User: The target is a barstar (barnase inhibitor) domain-containing protein from Sphingomonadaceae.

Target sequence: MHIISLDAQNWKTASDFYDALLGRLGAPDWHGRNIAALVDSMIVGDINQVEFPLRVDVTGVNRTNEQARDAMLSAFVALTRYGAVARITRSEASLEIGDGVSP

Starting minibinder sequence: NPPMADTEEEARAEVQAFLNSLSPEFRDKFRNVVREYVGDKEIGFKVFVQAGLWISKDNFRDLLRQATRDLSPEKRREVIDIVEEVLLQ

Predicted structure:
């Protein structure tokens, strides 16, 4: 299991969420900053520098800006349609994508 | 000053309390409509409800519009109308 840990407490915008996540995924510079691009890279696979199964753990969610928080939650919820498992509390969130997840 | 204990169990209890506050008829309609969005995964359903309670109304409405864009026009209207009535009222 590859684990990525993000600290959301200083995020201000949706772009801050995408910067943090894509940086830890080792995403190419041309990666889109939107849910469709995340589905392509995290569910379909192969363009980021991470191995599966993958877990993303986010702390400080209750201390971040509304726009960044909502962008993260929207992305995590959207990914659950494709078999990802999300867990959300007021202060923490996680997203898990296993080997059994496929388009 | 940290909030009171914030655990996955408490979060699930909040979602369940919200669902229990709905009439059985609305709860069943809502569950069926959301299942088409997130599939048959109960964890996905509860997370979707959690997000609807927590994300700002405008941003959640945008999520709904994006998530339903591939549905037929009739189904899309049904999903959005029911979810907005349950979560955004």
């Amino acid at each position: 299991m590859h684990i990525i840990s993000l600290d959301a407490q200083n995020w201000k915008t949706a772009s801050d969420f995408y910067d943090a996540l894509l940086g830890r995924l080792g995403a190419p510079d041309w990666h889109g900053r939107n849910i469709a691009a995340l589905v392509d890279s995290m569910i379909v696979g192969d363009i980021n520098q991470v191995e599966f199964p993958l877990r993303v753990d986010v702390t400080g969610v209750n201390r971040t800006n509304e726009q960044a928080r909502d962008a993260m939650l929207s992305a995590f919820v959207a990914l659950t349609r494709y078999g990802a498992v999300a867990r959300i509390t007021r202060s923490e969130a996680s997203l898990e994508i296993g080997d059994g997840v496929s388009p | 000053n940290p909030p009171m204990a914030d655990t996955e169990e408490e979060a699930r209890a909040e979602v369940q309390a919200f669902l229990n506050s709905l009439s059985p008829e609305f709860r069943d309609k809502f569950r069926n409509v959301v299942r088409e969005y997130v599939g048959d995964k109960e964890i996905g359903f509860k997370v979707f409800v959690q997000a609807g309670l927590w994300i700002s109304k405008d941003n959640f409405r945008d999520l709904l519009r994006q998530a339903t864009r591939d549905l037929s026009p009739e189904k899309r209207r049904e999903v959005i109308d029911i979810v907005e009535e349950v979560l955004l009222q």

All structures and outcomes here are computed predictions, untested by experiment.

Is the V47→L/N59→L design predicted to lose or gain affinity relative to the start, our first reference?

Advisor: It loses a great deal of predicted affinity. Binder V47 rests against target A86, and binder N59 hydrogen-bonds to target D70. The mutant has no reliable placement, and neither mutation can be blamed alone.

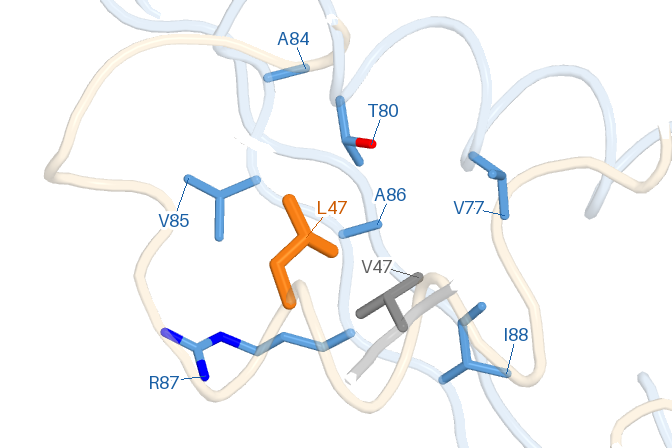
V47→L overlaid on the reference pose near target V77, A86 and I88, with the old side chain gray, the new one orange and target residues blue. Dashes in these pictures mark polar contacts in a single prediction; the text follows the consensus of the predictions, so the two can differ.

User: Does I55→N/N59→K do anything to binding?

Advisor: Yes, it sharply weakens predicted binding. The binder's loop residue I55 lies against target D70 and L73. Losing that nonpolar contact or the hydrogen bond from binder N59 could matter, but the new contacts are uncertain.

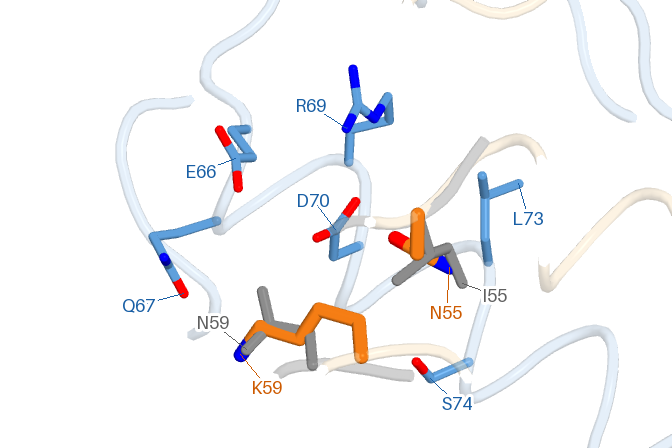
I55→N/N59→K overlaid on the reference pose near target D70 and L73.

User: Explain briefly how V47→L/L63→H changes binding.

Advisor: It badly erodes modelled binding. Binder L63 originally touches target S74, and no dependable complex emerges afterward. Both designs containing V47→L fare poorly, though neither isolates it.

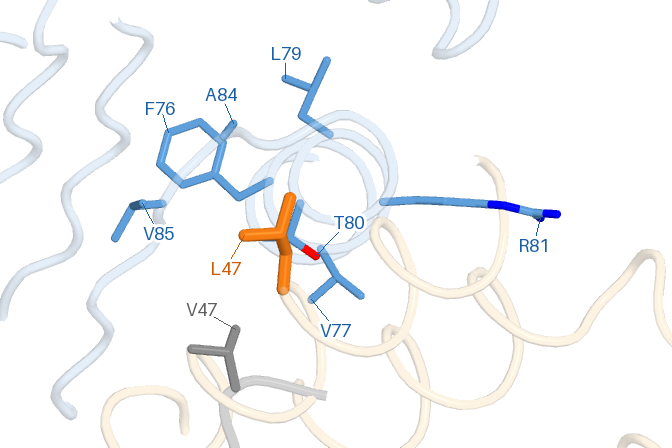
V47→L overlaid on the reference pose near target V77 and T80.

User: Would E8→S/A51→K bind better or worse than the reference?

Advisor: Far worse, by prediction. Binder E8 leans on target R87, while binder A51 grazes target V77. A long, charged lysine may fit poorly there, but without a trustworthy pose that is conjecture.

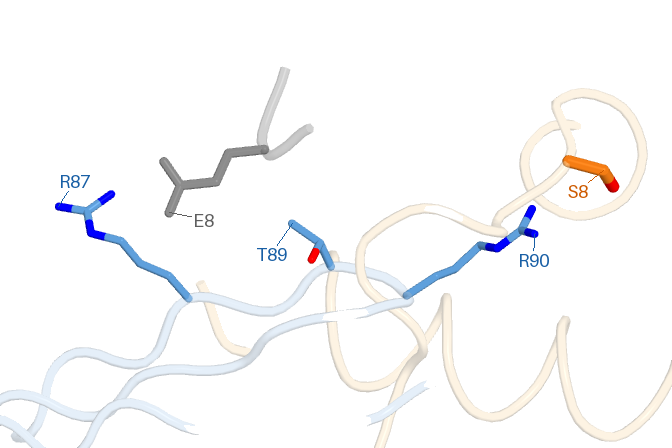
E8→S overlaid on the reference pose near target R87, T89 and R90.

User: Does Y37→N/W54→Q lose or gain affinity?

Advisor: It loses heavily in the predictions. Binder Y37 contacts target V77 and R81, and binder W54 covers target V61, R69 and L73. Smaller polar side chains probably sacrifice useful packing, and the mutant cannot be placed reliably.

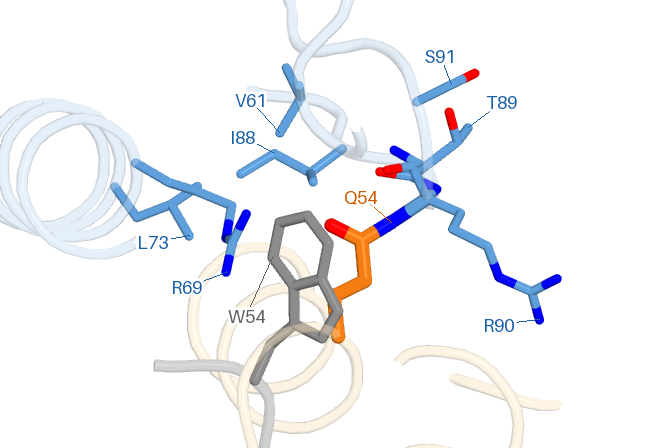
W54→Q near target V61, R69 and L73.

User: Does I55→Y alone affect binding at all?

Advisor: Yes, it greatly weakens computed binding. Isoleucine fits against target D70 and L73, whereas tyrosine leaves the docking uncertain. Its rigid ring may be too bulky here.

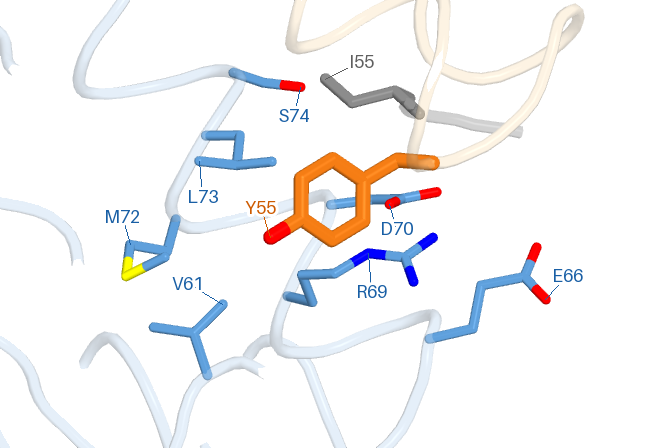
I55→Y overlaid on the reference pose near target D70, L73 and S74.

User: How does L63→Y change binding?

Advisor: It boosts predicted binding and becomes the reference. In binder helix 4, leucine meets target S74, while tyrosine also reaches target I35, V77 and A78. Binder F48 gains contact with target V77 too. Covering this largely nonpolar patch plausibly explains the gain.

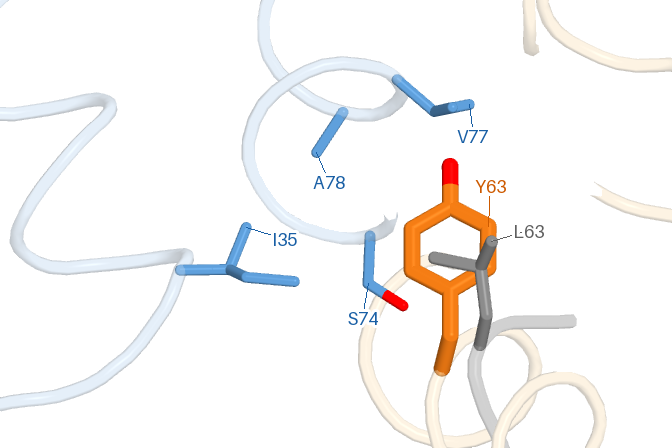
L63→Y near target I35, S74, V77 and A78.

User: Would T7→Y/I55→N bind better or worse than this reference?

Advisor: Much worse, the predictions say, with no convincing pose. Binder T7 only skims target T89, so I suspect the polar replacement of binder I55 beside target L73, although I55→N never appears alone.

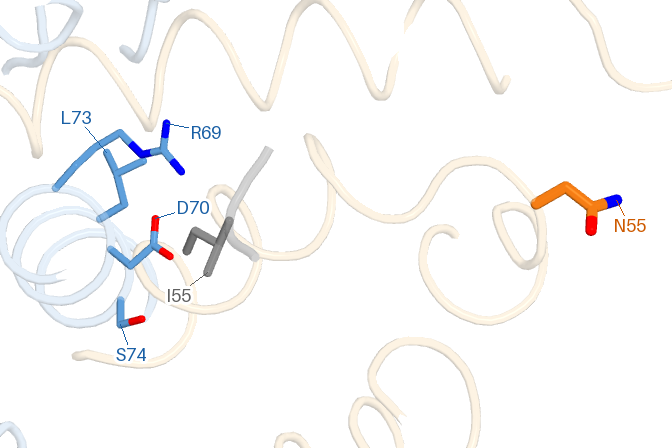
I55→N overlaid on the reference pose near target D70 and L73.

User: Tell me whether I43→N/I55→M loses or gains affinity.

Advisor: It gains predicted affinity, and both mutations carry forward. Binder I43 hardly reaches target A86, but asparagine hydrogen-bonds to that residue's backbone and rests on target V85. Binder M55 preserves contact with target D70 and L73. The gain comes despite binder W54 leaving target L73 and R90, and binder S56 losing a hydrogen bond to target D70. Neither mutation earns sole credit.

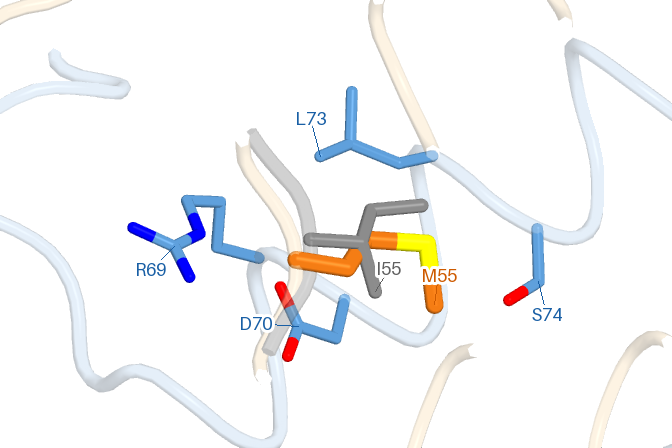
I55→M near target D70, L73 and S74.

User: Does E8→A/A67→M do anything to binding?

Advisor: Not really; it is predicted to be neutral, so the reference stands. Binder position 8 gives up its packing against target R87. Binder position 67 trades a backbone hydrogen bond to target R81 for contact with target I35. These changes may offset each other or simply matter little.

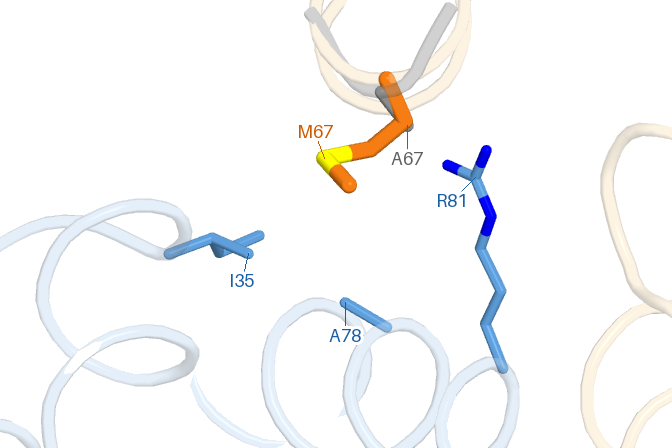
A67→M near target I35, A78 and R81.

User: Explain how the reversal Y63→L changes binding.

Advisor: It leaves modelled binding about as is, and the reference keeps Y63. Leucine holds target S74 and V77 but loses I35. Binder F48 leaves target V77, while binder S56 regains its hydrogen bond to target D70. Tyrosine's earlier advantage apparently depends on the surrounding sequence.

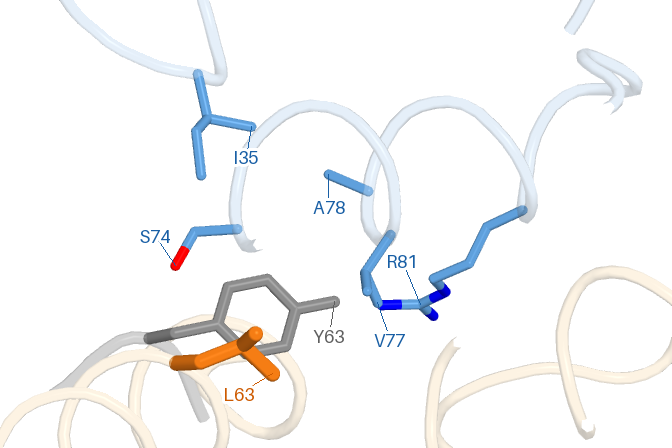
Y63→L near target I35, S74 and V77.

User: Would M4→N/N43→T bind better or worse?

Advisor: Neither; predicted binding is about the same, and neither mutation is kept. Binder position 4 loosens its contact with target R90, and binder T43 lacks asparagine's hold on target V85 and A86. Binder W54 regains target R90. The asparagine's hydrogen bond thus seems dispensable here.

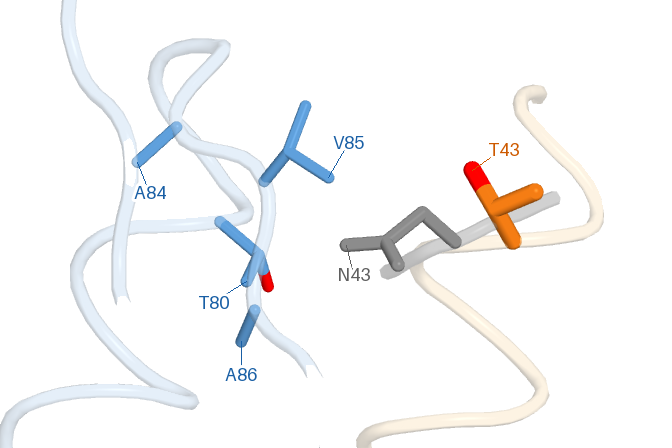
N43→T near target V85 and A86.

User: Does V38→M/A67→S lose or gain affinity relative to the reference?

Advisor: It gains computed affinity and becomes the reference. In binder helix 2, V38 touches target R81, and the longer methionine adds target V77. Binder S67 keeps alanine's backbone hydrogen bond to target R81. Elsewhere, binder M55 picks up target S74, and binder D6 loses its salt bridge to target R90. Extra nonpolar packing may explain the gain, but the mutations are not separated.

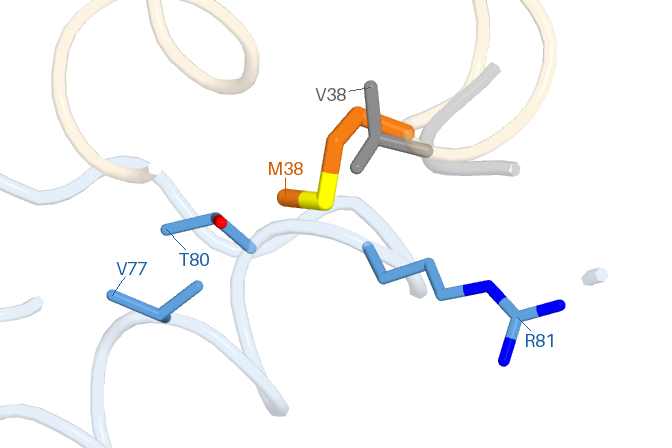
V38→M near target V77, T80 and R81.

User: Does K41→Y/A51→Y have any effect on binding?

Advisor: Yes, it severely weakens predicted binding. Both original residues scarcely reach the target, whereas binder Y41 meets target R81, Y82 and G83, and binder Y51 meets target L73 and V77. The salt bridge from binder D6 returns, but binder Y37, W54 and N59 lose contacts with target R81, T89 and Q67, respectively. The added rings may push established contacts apart.

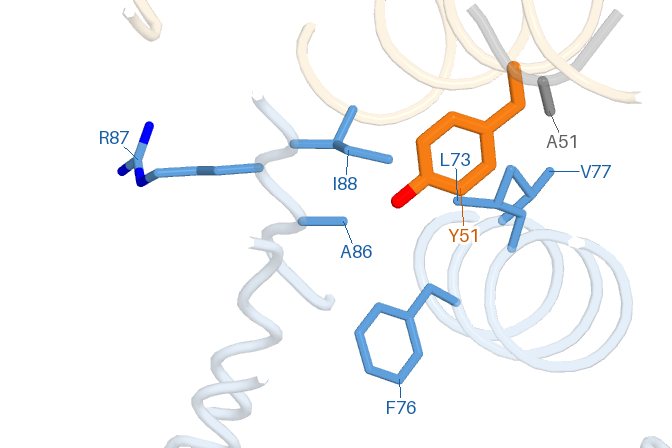
A51→Y near target L73, F76 and V77.

User: Briefly, how does E8→K change binding?

Advisor: It leaves expected binding essentially unchanged and is not adopted. Binder E8, in helix 1, forms a salt bridge with target R87, while lysine merely brushes target R87 and T89. Tolerance of a charge reversal suggests that the bridge contributes little.

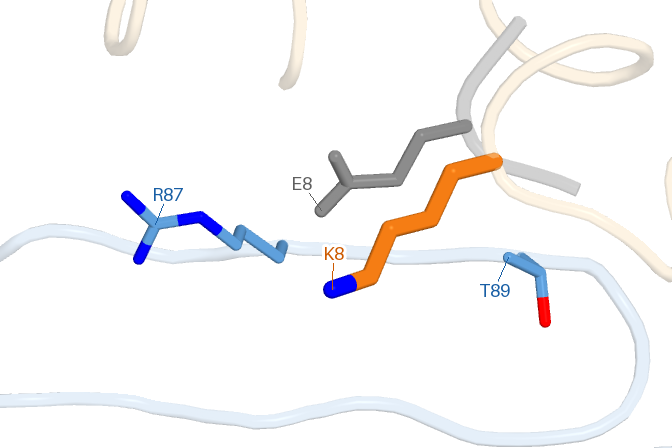
E8→K near target R87 and T89.

User: Would M4→A/M55→Y bind better or worse than the reference?

Advisor: Far worse, as modelled. Binder position 4 grazes target R90 either way. Binder Y55 keeps methionine's contacts with target D70, L73 and S74 and adds hydrogen bonding to S74. However, binder N59 and S67 lose hydrogen bonds to target Q67 and R81, and binder Y63 leaves target A78. Together with the I55→Y result, this suggests the ring disturbs the wider fit.

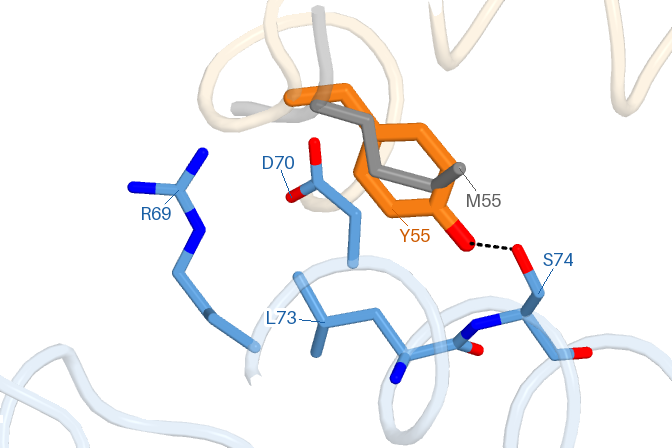
M55→Y near target D70, L73 and S74.

User: Which design is best overall?

Advisor: The one carrying V38→M/I43→N/I55→M/L63→Y/A67→S. It is predicted to bind far better than the start, with a confidently modelled interface.

Final sequence: NPPMADTEEEARAEVQAFLNSLSPEFRDKFRNVVREYMGDKENGFKVFVQAGLWMSKDNFRDYLRQSTRDLSPEKRREVIDIVEEVLLQ

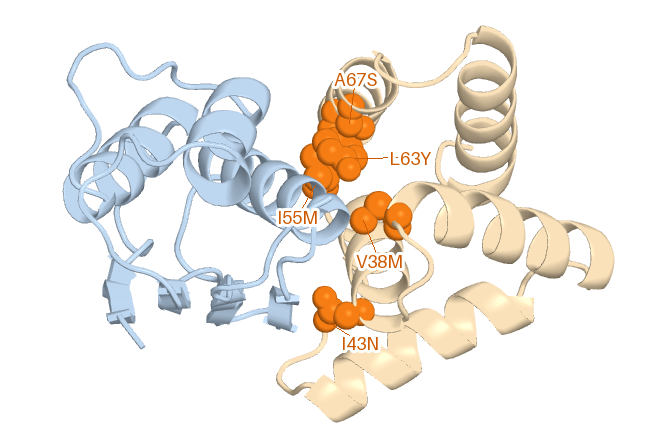
The final complex, with the target pale blue, the binder pale orange and side chains that differ from the start as orange spheres.

User: What does this target want from a binder?

Advisor: The predictions favor nonpolar coverage of the target helix around L73, S74 and V77. On the binder, that means isoleucine or methionine at 55, methionine at 38 (favored together with S67), and tyrosine at 63, where leucine can also serve in some contexts. Binder V47 and F48 add packing on target V77, and binder W54 lies against target I88 and T89.

Polar contacts surround this patch. Binder N59 hydrogen-bonds to target Q67 and D70, the amides of binder N43 and Q50 engage the target backbone at A86 and I88, and the binder backbone at 37 and 67 holds target R81. Binder positions 4, 8 and 43 appear more forgiving.

The predictions disfavor tyrosine at binder position 55 most clearly. From paired mutations only, they also caution against asparagine at 55, large residues at 51, leucine at 47, replacing N59, and exchanging the aromatics at 37 and 54 for smaller polar side chains.